Designing a minibinder against a bacterial PilZ domain protein

How can a helical binder grip a surface made mostly of beta strands, where aromatic rings lie among hydroxyl groups and backbone atoms that water would readily solvate? That is the problem posed by this site on a bacterial PilZ domain-containing protein. All structures and binding effects described here come from computation, not measurement.

The target sequence: MLREKRRFTRVEINLFVSIYLYQIETYRTGWLANISTGGCFLPLDGEFTVGEECHLTITVGEGLETDTFSVSGQVVRIDSSGVGIQFHNDSEQQNQKLEKIISQHASSS

The starting 66-residue binder: SEARIIAELLEEMGPTEEEFERNFYEYGKAVERELRRRGLPRKREEVFELFQLVGVRYFAAKRAAQ

Modelled complex:
Amino acid sequence: MLREKRRFTRVEINLFVSIYLYQIETYRTGWLANISTGGCFLPLDGEFTVGEECHLTITVGEGLETDTFSVSGQVVRIDSSGVGIQFHNDSEQQNQKLEKIISQHASSS
Amino acid sequence: SEARIIAELLEEMGPTEEEFERNFYEYGKAVERELRRRGLPRKREEVFELFQLVGVRYFAAKRAAQ
């Protein structure tokens, strides 16, 4: 796996997401600010805990081709602008799906 | 099918798209209860994944309609 180009390439993306926080057993919703094959950033406020396991369901596609993609991850960063999630992403199939989402929504790169 | 039941519940509850997004957890719990009542229990994650899929498609279709 190429270390730098794929894991750190992030694109601006505006897709509706739900996030389930396993420890507090609740859902939060918002829109992605950016995404890569390794994680994403959500401009959400509220009570998050670094280290909390989570399950994200990301809305993808447009119009009548709207679909969802789910991925598990962990909260790794909390700051005043939002929360950073690192994906548990060790499947080639998951990486391929994430790359497709990124390429479909990264028209300028 | 669970997808059809969820779409019917969305029609009955009548949320706006903003309400769906803002109150996702409360609406999702209502869906979970109704599926259980109909003898169709699932793991919570599966219910909420299906609810999100049905919901976002439902509102996409409404936006496409005149």

The binder meets the target through its second and third helices. Each variant makes one swap in the template, meaning the best design so far, and is compared with it.

1. Q: What does P41Y do in a binder loop, where proline has no steady contact with the target? A: It is predicted to be advantageous, and this variant becomes the template. Tyrosine makes no steady contact either, so the interface does not explain the gain.

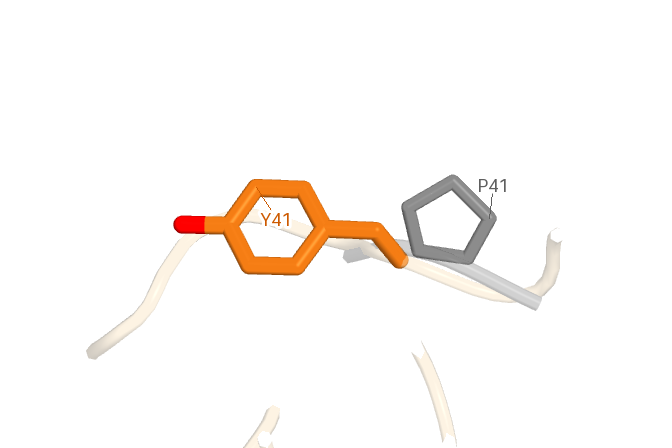
P41Y, with no target residue near enough to draw; close-ups show old side chains in gray, new ones in orange and target residues in blue. These views use one predicted model apiece and draw its polar contacts as dashes; the description keeps to bonds found in a majority of the models.

2. Q: Leu53, on the binder's third helix, rests against the target's Asp67 and Thr68. How does L53M fare? A: Predicted binding is weaker. Methionine keeps only Asp67, and the binder loses other contacts, including the salt bridge from its Arg57 to that aspartate. A flexible, unbranched chain may fit here less snugly.

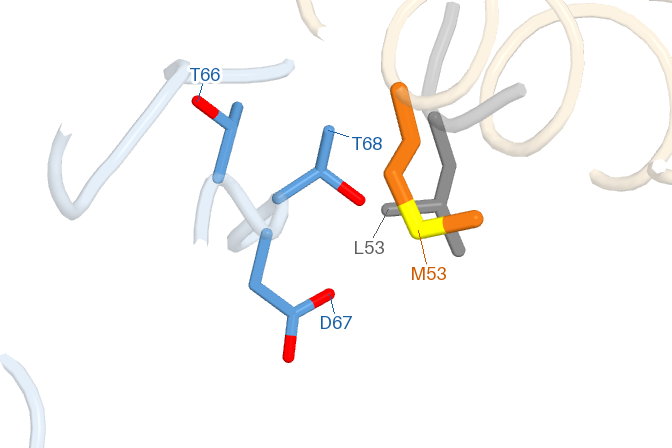
L53M with target Thr66, Asp67 and Thr68.

3. Q: Gln52, on the same helix, packs against the target's Phe16 and Thr57 and hydrogen-bonds to Ser18, Thr59 and the Thr57 backbone. What happens with Q52Y? A: The variant is predicted to bind worse. Tyrosine touches more residues, keeps the Thr59 bond and reaches the backbone of Phe16 and Val17, but gives up the bonds to Ser18 and Thr57. Wider contact apparently cannot replace glutamine's polar fit.

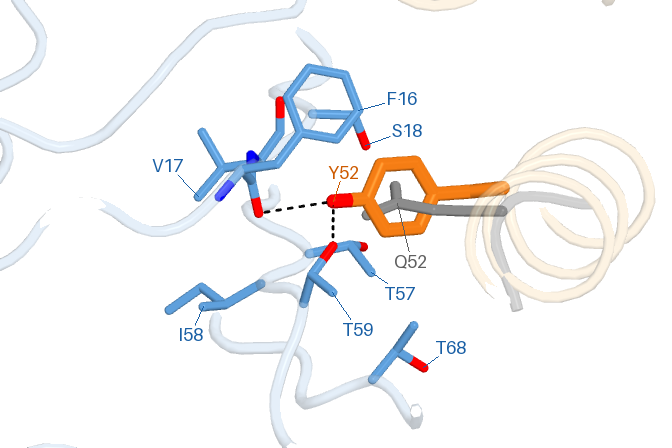
Q52Y with target Phe16, Val17, Ser18, Thr57 and Thr59, among others.

4. Q: The binder's Phe48, also on the third helix, lies against the target's Tyr27. What is the effect of F48H? A: It is expected to reduce affinity. Histidine still meets Tyr27, but its smaller, more polar ring probably makes a poorer packing partner.

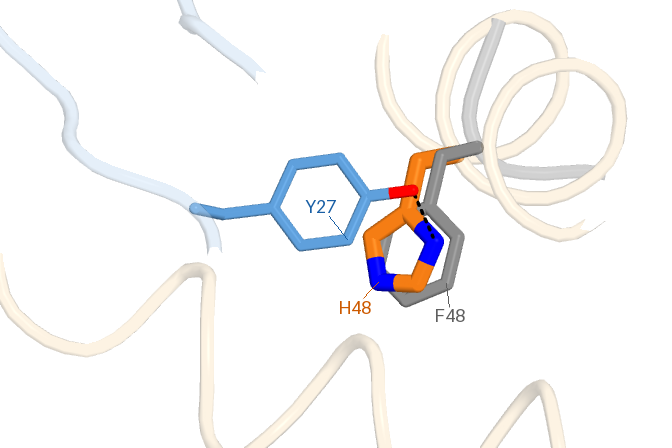
F48H with target Tyr27.

5. Q: One turn earlier, the binder's Glu45 hydrogen-bonds to the target's Tyr22 and packs against that ring and His55. How does E45L compare? A: Predicted binding is stronger, and Leu45 joins the template. Leucine gives up the hydrogen bond but adds the target's Tyr20 to its packing partners, while the binder's Arg44 loses its hold on that residue. This cluster of rings seems to suit a hydrocarbon better than a carboxylate, which is costly to strip of water.

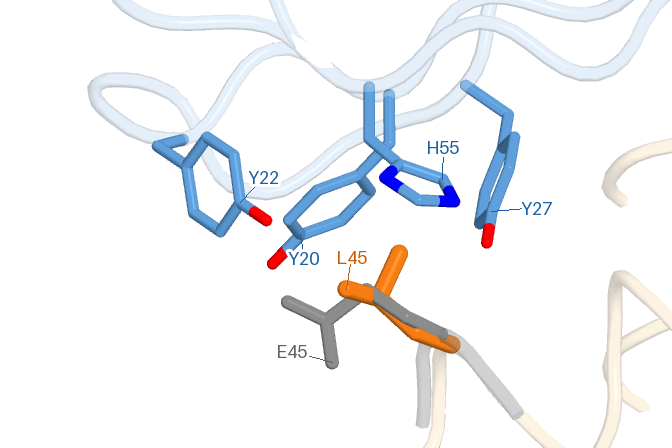
E45L with target Tyr20, Tyr22, Tyr27 and His55.

6. Q: What if L53N puts an amide where the binder's leucine meets the target's Asp67 and Thr68? A: The swap is predicted to be tolerated, with no clear gain, so leucine stays. Asparagine retains both contacts and hydrogen-bonds to Thr66 and the Asp67 backbone, though the binder's Arg57 loses its salt bridge. Asparagine branches like leucine and methionine does not, so shape may matter more here than polarity.

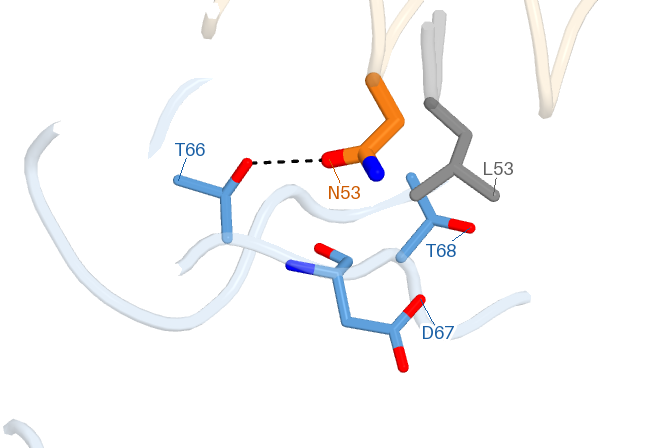
L53N with target Thr66, Asp67 and Thr68.

7. Q: On the binder's second helix, Glu21 lies against the target's Phe16 and Trp31, and its backbone hydrogen-bonds to Thr29. What comes of E21I? A: This variant is inferior by the score. Isoleucine keeps the same contacts, which leaves the decline unexplained, although beta-branched residues generally sit less comfortably in helices.

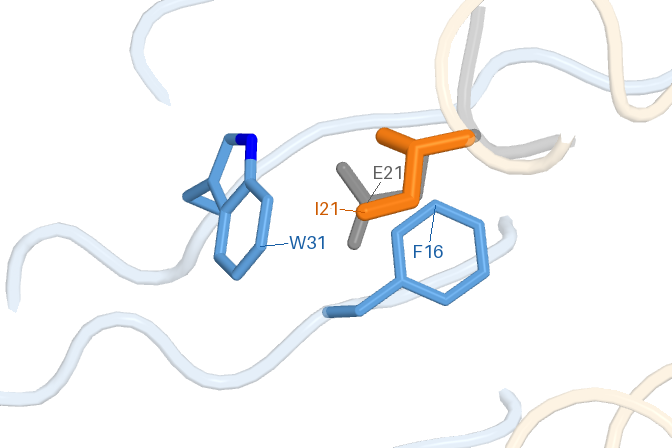
E21I with target Phe16 and Trp31.

8. Q: A turn along, the binder's Tyr25 packs against the target's Thr26 and Tyr27. What does Y25T bring? A: It is predicted to be damaging. Threonine gains a hydrogen bond to the Tyr27 backbone but loses both packing contacts, and the binder's Arg57 loses its salt bridge. The new bond probably does not repay the lost packing.

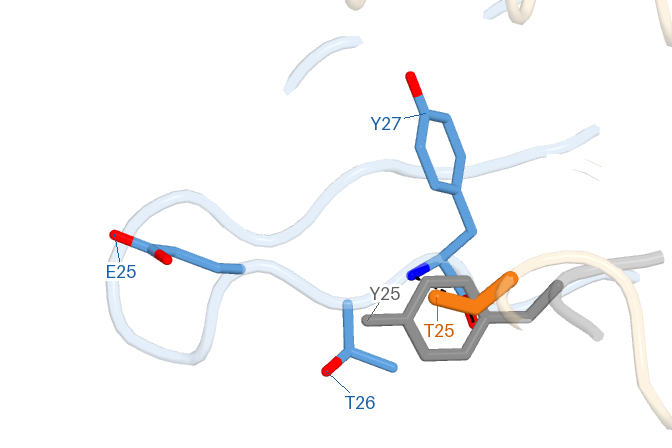
Y25T with target Glu25, Thr26 and Tyr27.

9. Q: Arg44, on the binder's third helix, now only grazes the target's Tyr20, Glu25 and Tyr27. How does R44T turn out? A: The variant is predicted to bind worse. Threonine merely brushes Tyr27, and the binder's Tyr25 slips off the target's Thr26. Such faint contacts explain little, but arginine's reach and its positive charge near Glu25 may help.

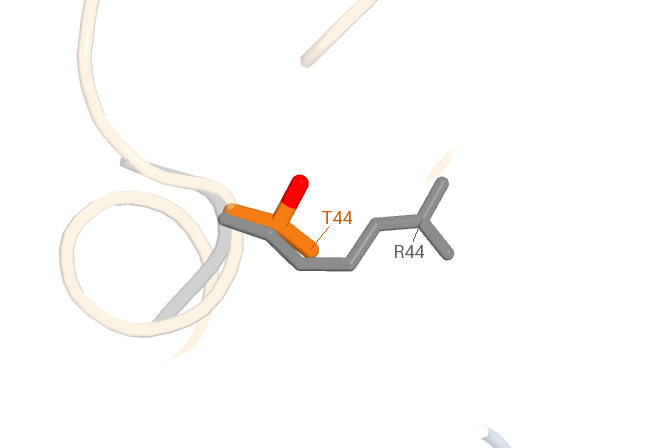
R44T, with the old binder laid onto the new pose and no target residue near enough to draw.

10. Q: Phe24, on the binder's second helix, spans the target's Phe16, Ser18, Tyr27 and Thr29. What follows from F24P? A: Predicted binding is far weaker. Proline touches only Thr29. Besides removing a broad packing surface, it lacks the backbone NH that a helix needs and may distort this one.

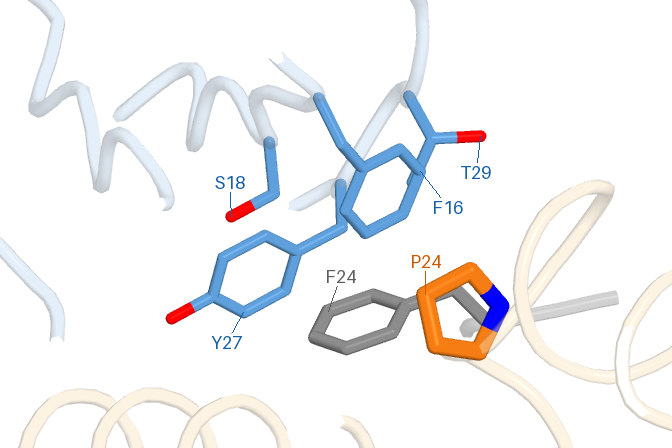
F24P with target Phe16, Ser18, Tyr27 and Thr29.

11. Q: What happens when E21Q removes the charge from the binder's glutamate beside the target's Phe16 and Trp31? A: Predicted binding is about the same, and the template keeps Glu21. Glutamine preserves the packing and the backbone bond to Thr29. Taken with the isoleucine result, this suggests that the long side chain's shape counts for more than its charge.

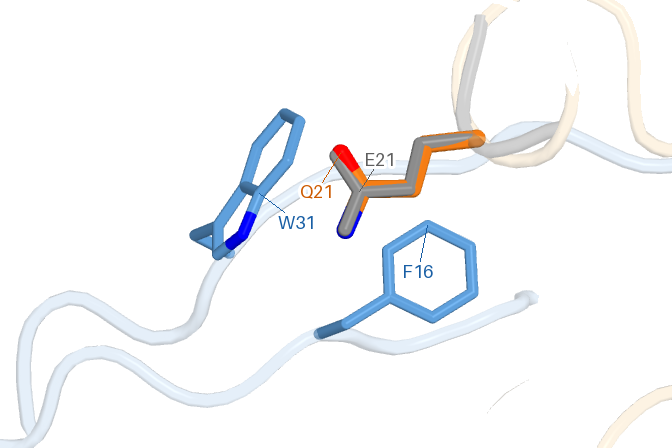
E21Q with target Phe16 and Trp31.

12. Q: How does the binder respond to F48D, which replaces the ring resting on the target's Tyr27 with a carboxylate? A: The swap is predicted to be severely damaging. No reliable bound arrangement emerges, so new contacts cannot be described. A short, charged group probably forfeits the ring packing while resisting burial.

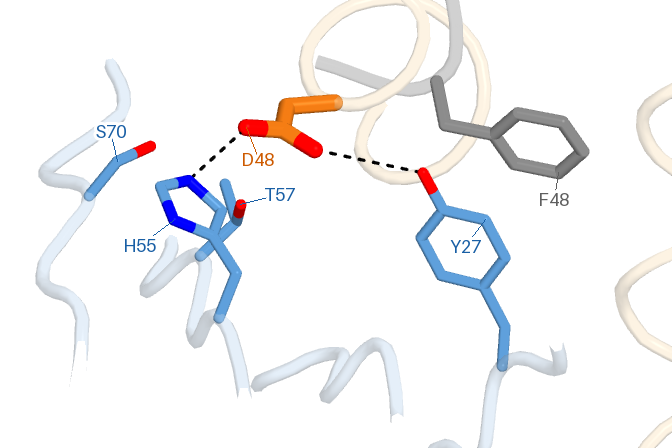
F48D with target Tyr27, His55, Thr57 and Ser70.

13. Q: The binder's Gln52 hydrogen-bonds to the target's Ser18, Thr57 and Thr59. What does the similarly sized side chain of Q52M do? A: It is expected to reduce affinity. Methionine packs against Phe16, Val17, Ser18 and Thr57 but makes none of those bonds. As with tyrosine, extra packing seems a poor trade for the amide's network.

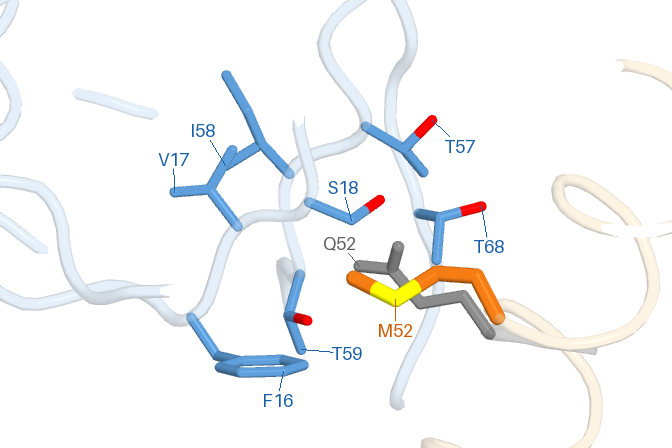
Q52M with target Phe16, Val17, Ser18, Thr57 and Thr59, among others.

14. Q: Ala60, late in the binder's third helix, makes only glancing contact with the target's Gly63 and Thr66. What is the result of A60Q? A: The variant is predicted to bind far worse, and its placement on the target becomes uncertain. Glutamine may be too large to fit beside this target loop. A residue with little contact can still matter by being small.

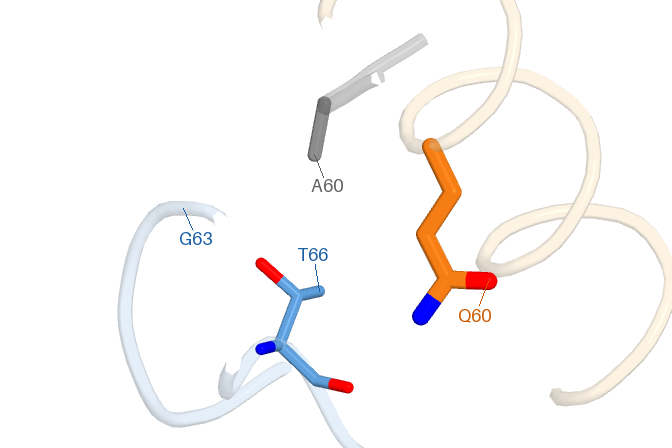
A60Q laid onto the earlier design's pose, with target Gly63 and Thr66.

15. Q: What about F24S, which puts serine where the binder's ring covers the target's Phe16, Ser18, Tyr27 and Thr29? A: Predicted binding is weaker. Serine reaches only Thr29, and new contacts from the binder's Phe20 and Arg44 do not make up the difference. Proline leaves the same lone contact yet fares worse, suggesting that losing the ring is one cost and disturbing the helix another.

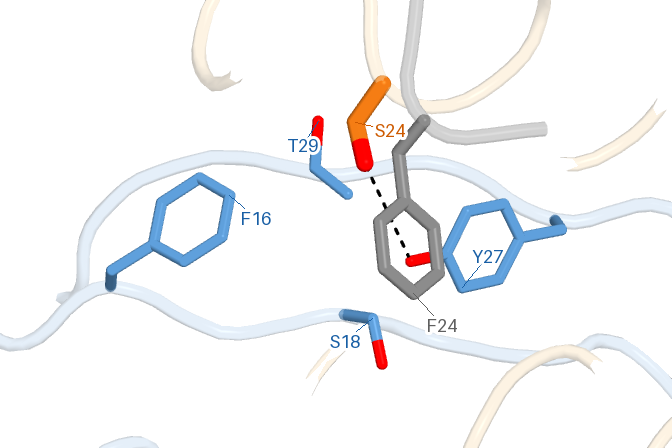
F24S with target Phe16, Ser18, Tyr27 and Thr29.

16. Q: The binder's Phe48 still packs against the target's Tyr27. How does F48H fare now that the template carries Leu45? A: It is predicted to be strongly damaging. The binder shifts, and histidine hydrogen-bonds to Tyr27 while packing against it, Tyr20 and His55. Meanwhile the binder's Glu21 loses the target's Phe16 and Thr29, and Leu45 loses Tyr20. The polar ring seems to find its partners at the expense of the wider fit.

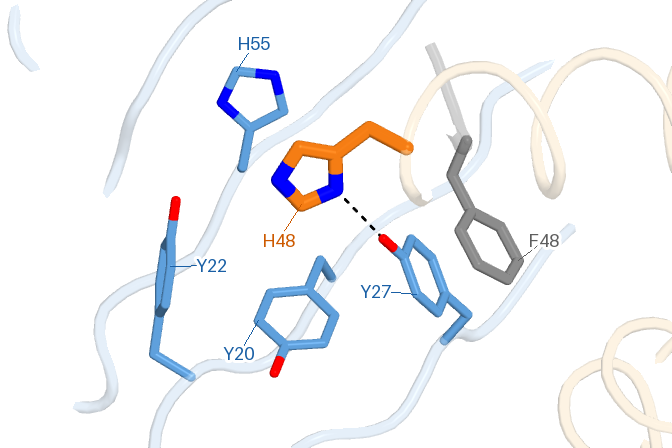
F48H with target Tyr20, Tyr22, Tyr27 and His55.

17. Q: What does Y25D do where the binder's tyrosine lies against the target's Thr26 and Tyr27? A: It is expected to enhance affinity, and Asp25 enters the template. Aspartate keeps both contacts and hydrogen-bonds to the Tyr27 backbone. The binder's Lys29 now bonds to the target's Glu25 backbone, and Arg44 settles onto Tyr20 and Tyr27, although the Arg57 salt bridge is lost. Threonine also bonded to Tyr27, so the advantage probably lies in adding that bond while keeping the packing and engaging neighbors.

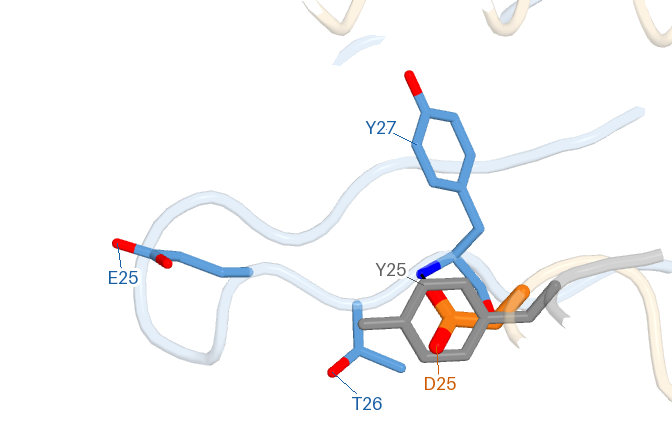
Y25D with target Glu25, Thr26 and Tyr27.

18. Q: Lys29, on the binder's second helix, hydrogen-bonds to the backbone of the target's Glu25. How does K29A compare? A: It is inferior by the score, so lysine stays. Alanine makes no steady contact, and the binder's Arg44 comes away from the target's Tyr20 and Tyr27. The lysine's bond may steady this whole edge of the interface.

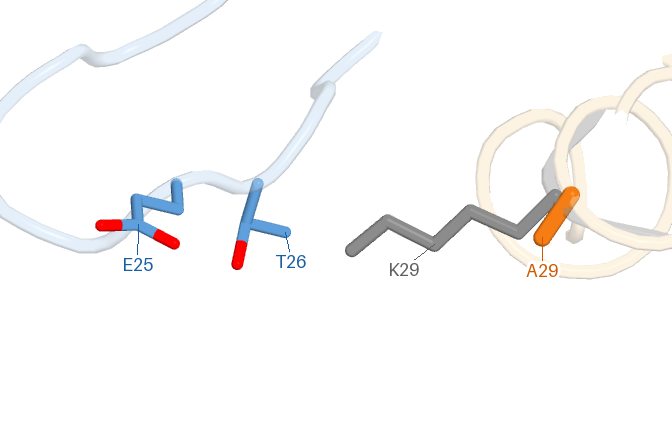
K29A with target Glu25 and Thr26.

The best design combines P41Y, E45L and Y25D. It is predicted to bind far better than the starting binder, with a confidently modelled interface.

Its sequence: SEARIIAELLEEMGPTEEEFERNFDEYGKAVERELRRRGLYRKRLEVFELFQLVGVRYFAAKRAAQ

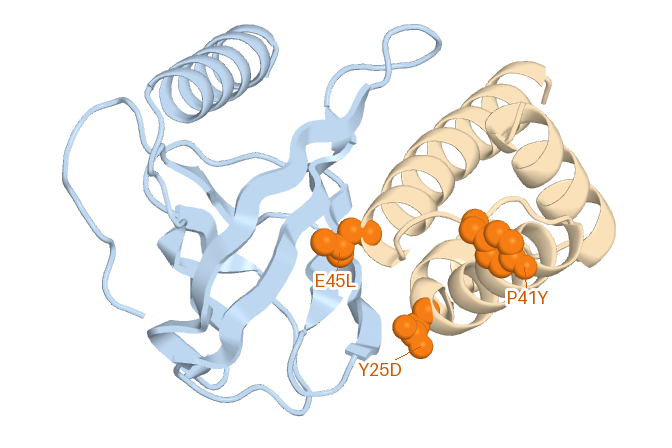
The final complex, with the target in pale blue, the binder in pale orange and side chains that differ from the start as orange spheres.

For this target, the predictions favor nonpolar side chains against the aromatic patches: the binder's Phe24 across the target's Phe16 and Tyr27, Phe48 on Tyr27, and Leu45 against Tyr20 and His55. They favor polar groups where hydroxyls and backbone are within reach: the binder's Gln52 among the target's Ser18, Thr57 and Thr59, Asp25 at the Tyr27 backbone, and Lys29 at the Glu25 backbone.

Elsewhere on the binder, they favor keeping Arg44 and the small Ala60, with glutamate or glutamine at position 21 and leucine or asparagine at 53. Tyr41 is preferred for no visible reason. The binder's Glu49, Val56 and Arg57 also contact the target but remain untested.

The predictions argue against proline or serine at 24, polar or charged residues at 48, trading the amide at 52 for packing, and added bulk at 60. Isoleucine at 21, threonine at 25 or 44, and methionine at 53 are also disfavored.